# Minibinder mutations against a DUF5680 domain-containing protein

The target is a DUF5680 domain-containing protein from Faecalibacillus intestinalis.

Target sequence: MSELACFLVKAKKATYANKTNKVNSSRKESHDYSYQENNYTYLDSFFGAENFSGQEIVYKDEKPCWSMNYYGRVIEENFNGDFLKEALLQVDEELPFRGPLFYQKGEYLYLLRIQGKIDFFQGVEEIYYQTYKVYEGFIQGGIVK

Starting binder sequence: MSEKEKVLKLLLRILEDIKKSNIKWTKEELEQLVDFLVERQPKIKGKDEFKKELKKIVKEFYQ

Here is the predicted structure of the unmutated complex.
Amino acid sequence: MSELACFLVKAKKATYANKTNKVNSSRKESHDYSYQENNYTYLDSFFGAENFSGQEIVYKDEKPCWSMNYYGRVIEENFNGDFLKEALLQVDEELPFRGPLFYQKGEYLYLLRIQGKIDFFQGVEEIYYQTYKVYEGFIQGGIVK
Amino acid sequence: MSEKEKVLKLLLRILEDIKKSNIKWTKEELEQLVDFLVERQPKIKGKDEFKKELKKIVKEFYQ
Repeated sequence: MSELACFLVKAKKATYANKTNKVNSSRKESHDYSYQENNYTYLDSFFGAENFSGQEIVYKDEKPCWSMNYYGRVIEENFNGDFLKEALLQVDEELPFRGPLFYQKGEYLYLLRIQGKIDFFQGVEEIYYQTYKVYEGFIQGGIVK
Repeated sequence: MSEKEKVLKLLLRILEDIKKSNIKWTKEELEQLVDFLVERQPKIKGKDEFKKELKKIVKEFYQ
């Protein structure tokens, strides 16, 4: 496992999904989170709530080295934001982008499709309530040099 | 709707959605999804046979 993947898992579990480490807005109306360990810093900054757009970036020795852009949207009223956060907490080093390939609780199902690796990837995450899609999100990213 | 019918309906809707997407699951990932959906249901009888039936649908979808 890469040092970057290990750090990303810690950072993602320590920020938005766990409702901690919120920092001041970096841009007007943004929601920002930060996590630092050793020479790595993670920033997450996004706009919106039901439809949202954002970016994660990792610095190593104060130089940007990795990034992920994302856009997500709620499709149906039965969407549950806490379920999304619970799914995101299941992130691990083998899939260090959003949540796991599958996660279910009650009538909610989280799915993630990824093409590529940590160095260059794109993906789609979706949530179903019962048999209907209620949320979709789109990601892309990789190494920044 | 029976538990089997719910799983089948959900799988078919997931497959329909994947058809519309440029980001696909591999055949292996779709088969893992079938296992996941069936194993997480309370008391579906004949799970192994039902998984085989659903994986046949996945095989036809995959190509």

All structures and binding outcomes here are computed predictions, not measurements.

## I14L + E29W

I14L + E29W is flagged for a large predicted affinity loss. In the parent sequence, binder I14 rests against target L111 and Y128, and binder E29 against target L101. The variant cannot be placed reliably, so contacts cannot show whether leucine's different branching or tryptophan's bulk is responsible.

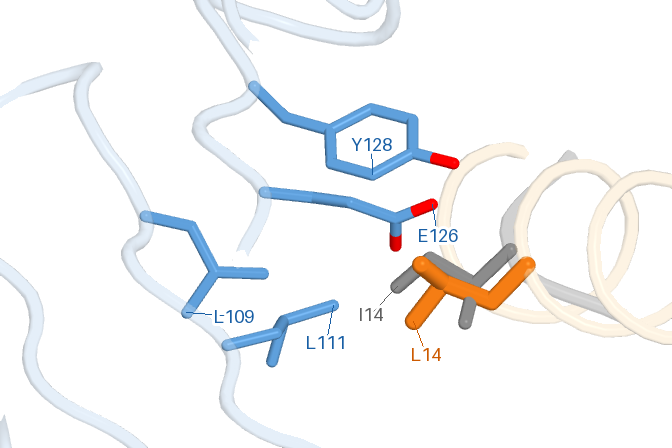
I14L overlaid on the parent pose near target L109, L111, E126 and Y128, with the old side chain gray, the new one orange and target residues blue. Here and below, any dashes link polar atoms that lie close in one sampled model; a bond that most other predictions lack is treated as absent in the text.

## L37I + Q41F

When L37I + Q41F enters the parent sequence, predicted binding holds about steady. Isoleucine preserves the binder's hydrophobic contact with target L109. Binder Q41 only grazes target Q104, and phenylalanine there finds no lasting partner. Neither mutation is kept.

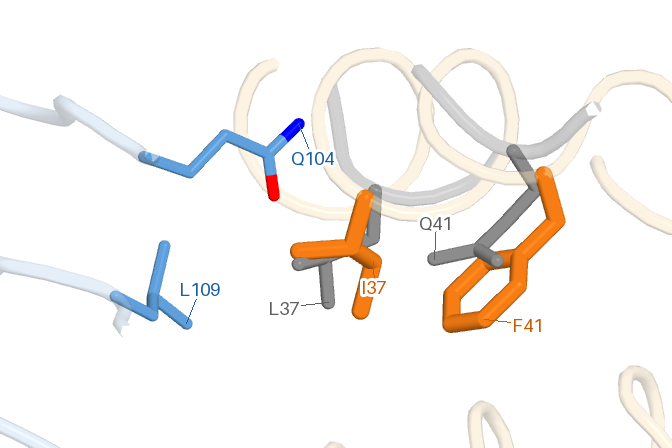
L37I + Q41F with target Q104 and L109.

## R13K + D17N

The expected effect of R13K + D17N is weaker binding. Binder R13 hydrogen-bonds to the backbone of target T131, whereas lysine only brushes that area. Neutral N17 trades a salt bridge with target K133 for a hydrogen bond to target Y128, and binder S21 loses its bond to target R113. Even conservative swaps can disrupt polar pairings.

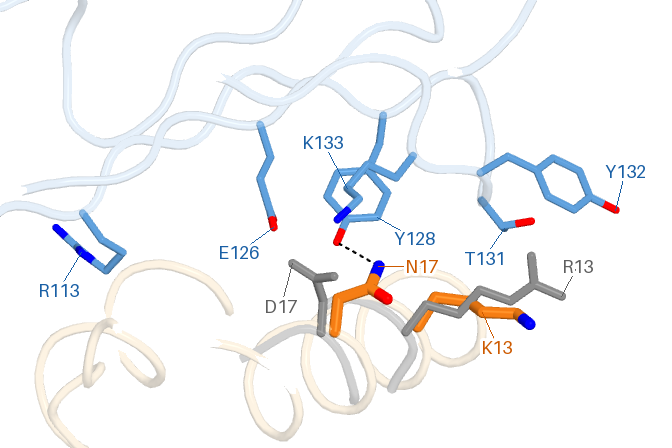
R13K + D17N with target R113, E126, Y128, T131, Y132 and K133.

## R13Y + I14Y

Against the parent sequence, the modelled effect of R13Y + I14Y is a large reduction in binding. Binder Y13 lies against target Y128 but lacks arginine's bond to target T131. Binder Y14 retains isoleucine's partners and adds a hydrogen bond to target R113, apparently too little to offset the lost bond or the added bulk.

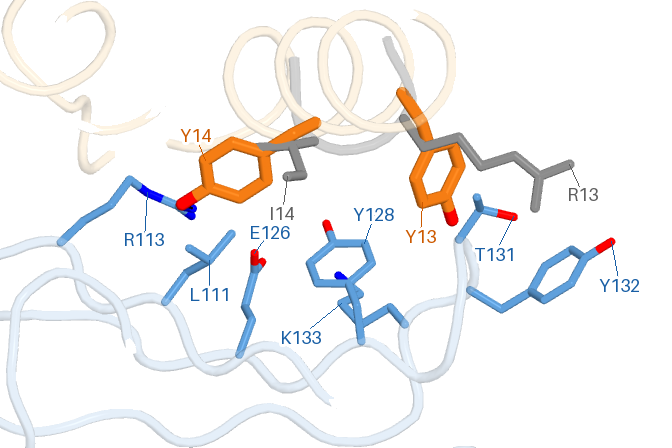
R13Y + I14Y with target L111, R113, Y128 and T131.

## I14L + L37R

I14L + L37R draws a flag for a steep drop in predicted affinity. Both positions keep their partners, and binder R37 gains a hydrogen bond to target Q104. However, binder I18 and S21 let go of target R113, and binder L10 leaves target T131. A charge beside hydrophobic target L109, or altered branching at binder position 14, may disturb the fit.

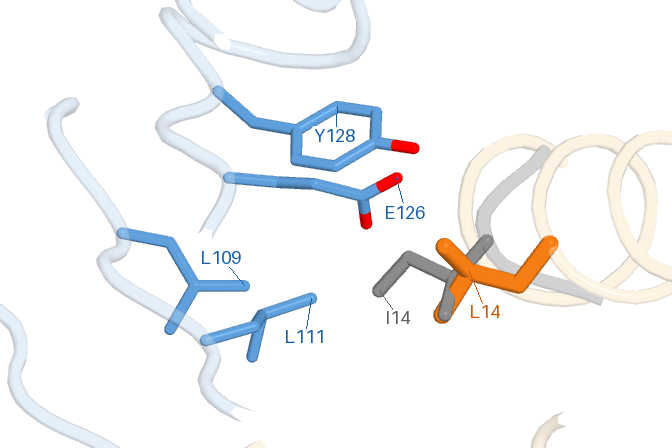
I14L with target L109, L111, E126 and Y128.

## L10M + F36L

When L10M + F36L is introduced, predicted binding declines sharply. Binder position 10 loses target T131, as does the packing from binder K9 and R13. Binder F36 spans target F102, Y103, Q104 and L109, while the smaller leucine reaches only F102 and Q104. Both helices thus cover less of the target, a plausible cause.

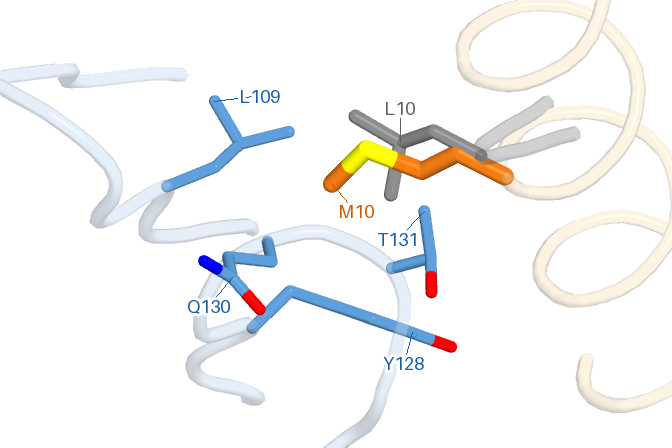
L10M with target L109, Y128, Q130 and T131.

## W25F + Q41R

W25F + Q41R is expected to make binding stronger. In the binder's loop, F25 keeps tryptophan's contacts with target F102, L111, L112 and R113, and binder L33 now reaches target L111. Binder R41, like glutamine, only skims target Q104. The smaller ring may allow closer seating, though neither mutation is tested alone. This variant becomes the parent sequence.

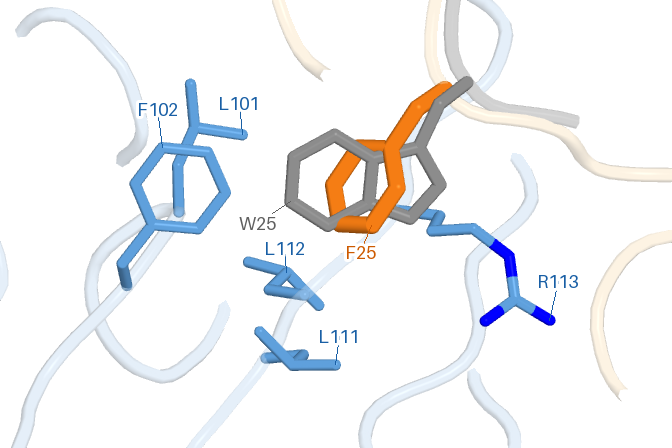
W25F with target L101, F102, L111, L112 and R113.

## I14L + F25L

The computed effect of I14L + F25L, judged against the new parent, is a large reduction in binding. Binder L25 leaves the patch that phenylalanine covers and merely grazes target L101, while binder L14 loses target Y128. The bond from binder S21 to target R113 also disappears. The loop may need a broad aromatic face to stay seated.

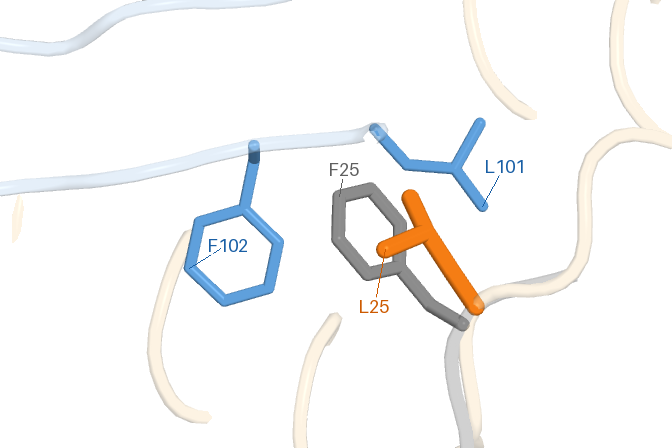
F25L near target L101 and F102, with the parent binder overlaid on the new pose.

## L10F + E29K

The flag on L10F + E29K is a major predicted affinity loss. Binder L10 normally fits among target L109, Y128 and T131, where a ring might be too large, and E29K reverses a charge beside target L101. Without a dependable pose, both explanations are tentative.

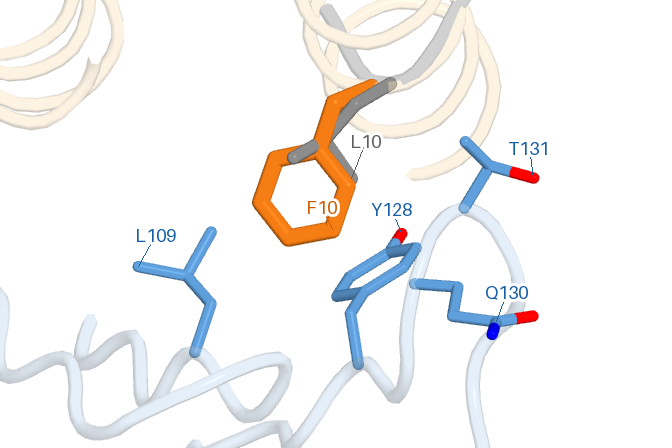
L10F overlaid on the parent pose near target L109, Y128, Q130 and T131.

## E29K + L37Y

With E29K + L37Y in the parent sequence, modelled binding falls steeply. Tyrosine puts a larger, polar-tipped ring where binder L37 meets target L109. As in the previous E29K variant, no trustworthy pose emerges, which casts suspicion on the charge reversal without isolating it.

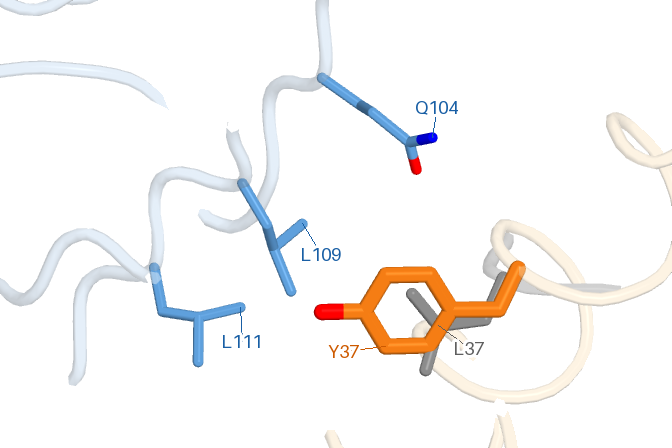
L37Y overlaid on the parent pose near target Q104, L109 and L111.

## I23V + L30M

The predicted effect of I23V + L30M is stronger binding. Binder V23 keeps the backbone hydrogen bond to target R113 and the packing against target R113, I114, Q122 and V124, while exchanging target Q115 for G123. Binder M30, like leucine, has no persistent target contact. Valine may fit these strands better, or methionine may adjust the binder's internal packing. Both mutations join the parent sequence.

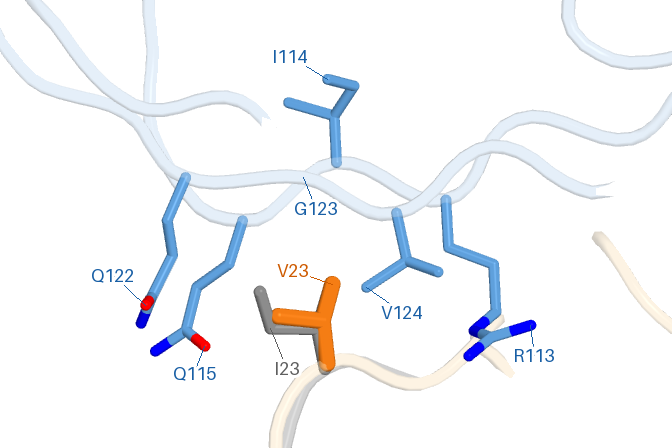
I23V with target R113, I114, Q115, Q122, G123 and V124.

## D17E + L33K

Relative to the updated parent, D17E + L33K greatly reduces predicted binding. Binder D17 forms salt bridges with target R113 and K133 near negatively charged target E126, an arrangement a longer acid might upset. L33K puts a charge where leucine meets hydrophobic target F102 and L111. The variant's placement is too uncertain to confirm either idea.

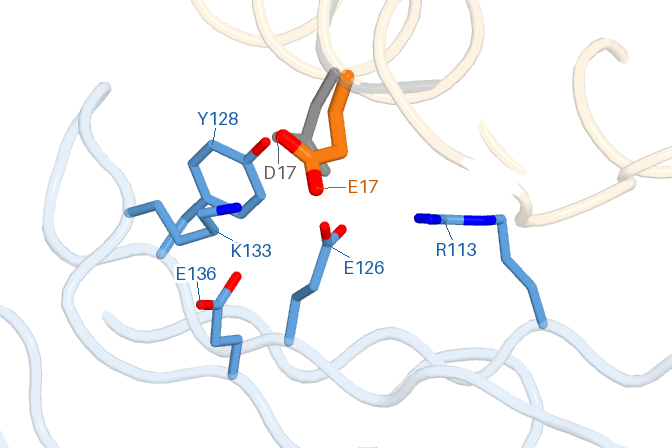
D17E overlaid on the parent pose near target R113, E126, Y128 and K133.

## I18E + E29Q

I18E + E29Q is flagged for a large loss of computed affinity. Binder E18 gives up isoleucine's packing against target R113 and forms no salt bridge in return. Binder Q29 only brushes target L101 and F102. The binder shifts, separating its L10 and R13 contacts from target T131 and its F25 from target L111, so the damage appears widespread.

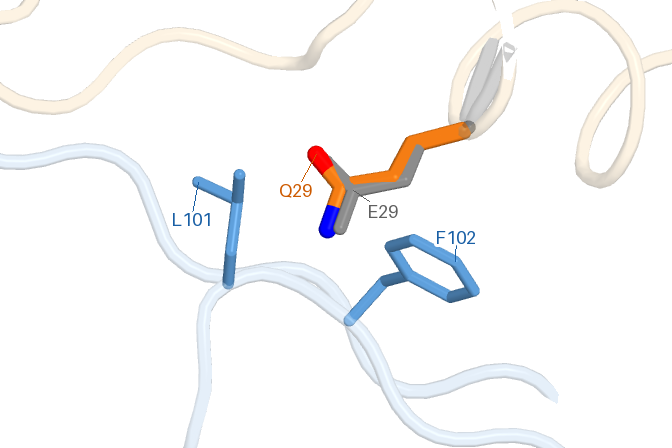
E29Q near target L101 and F102, with the parent binder overlaid on the new pose.

## I18R + F25W

When I18R + F25W is introduced, predicted binding drops markedly. Binder R18 forms a salt bridge with target E126 but sits near positive target K133. Binder W25 misses target L112, and binder R13 loses its hydrogen bonds to target T131. Since the starting design accommodates tryptophan, arginine is a suspect, although the reversion may contribute.

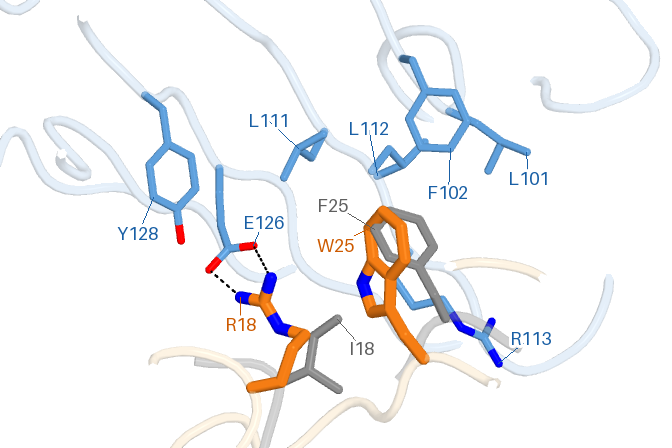
I18R + F25W with target F102, L111, L112, R113 and E126.

## L33E + R40T

The expected result of L33E + R40T is much weaker binding. In the parent, binder R40 hardly reaches target Q104, whereas binder L33 sits against target F102 and L111. The cost of burying a carboxylate there is the likelier cause, but no reliable pose is available to check.

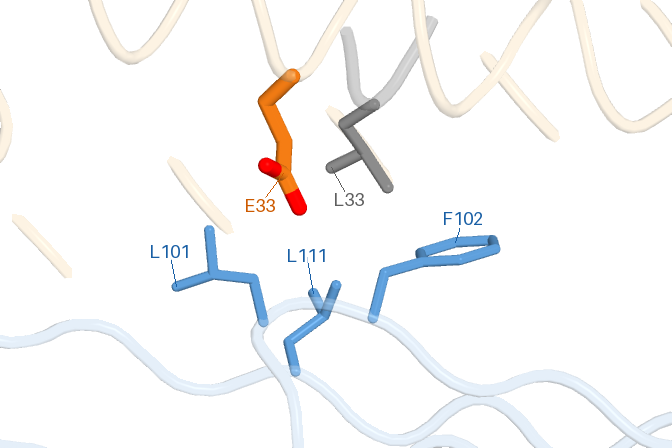
L33E with target L101, F102 and L111.

## K6Y + L33N

Compared with the parent sequence, K6Y + L33N brings a large reduction in modelled binding. Binder Y6 adds packing and a hydrogen bond to the backbone of target Q130. Yet binder N33 loses target L111, binder F25 and Q32 lose target F102, and binder F36 loses target Y103. Even an uncharged polar residue seems to unsettle this hydrophobic patch.

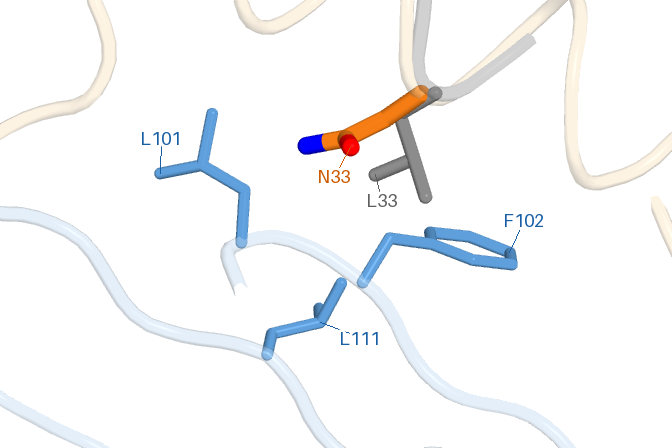
L33N with target L101, F102 and L111.

## R13T + L37A

The flag on R13T + L37A is a predicted affinity loss. Both side chains shorten: binder T13 lacks arginine's hydrogen bonds to target T131, and binder A37 no longer reaches target L109, which binder L10 also leaves. A new bond from binder R40 to target Q104 apparently cannot compensate.

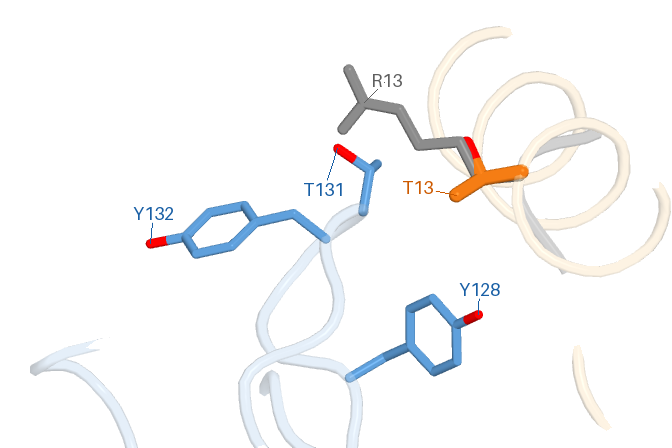
R13T with target Y128, T131 and Y132.

## W25F + Q41R + I23V + L30M

The best design carries these four mutations. Its interface is modelled with confidence, and its predicted binding is far better than the starting design's.

Final binder sequence: MSEKEKVLKLLLRILEDIKKSNVKFTKEEMEQLVDFLVERRPKIKGKDEFKKELKKIVKEFYQ

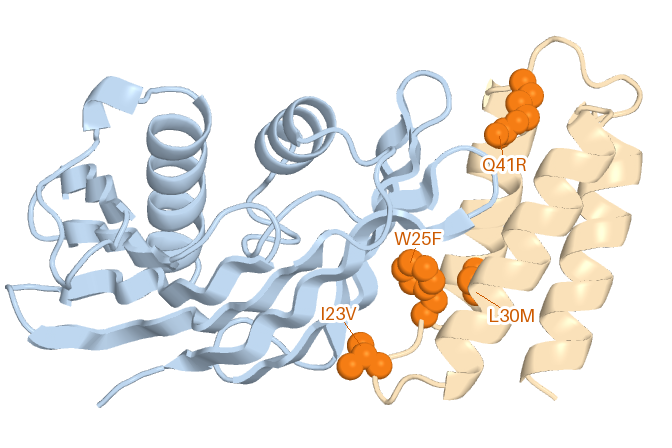
The final complex, with the target pale blue, the binder pale orange and side chains that differ from the start as orange spheres.

## What the target wants from a binder

The predictions favor hydrophobic coverage of the target's strands around F102, L109, L111 and Y128. On the binder, that means aliphatic L10, I14 and L33, leucine or isoleucine at 37, and aromatic rings at 25 and 36. The best loop combines F25 with a compact V23 whose backbone bonds to target R113.

They also favor specific flanking contacts: a long hydrogen-bond donor, binder R13, for target T131; a short acid, binder D17, for target R113 and K133; and binder I18 and S21 against target R113.

The predictions disfavor variants with polar or charged residues at binder position 33, charges at 18, shorter side chains at 13, leucine at 25 or 36, or the tested replacements of L10, I14 and E29. New hydrogen bonds repeatedly fail to make up for lost packing. Because every variant pairs two mutations, these single-position preferences remain inferences.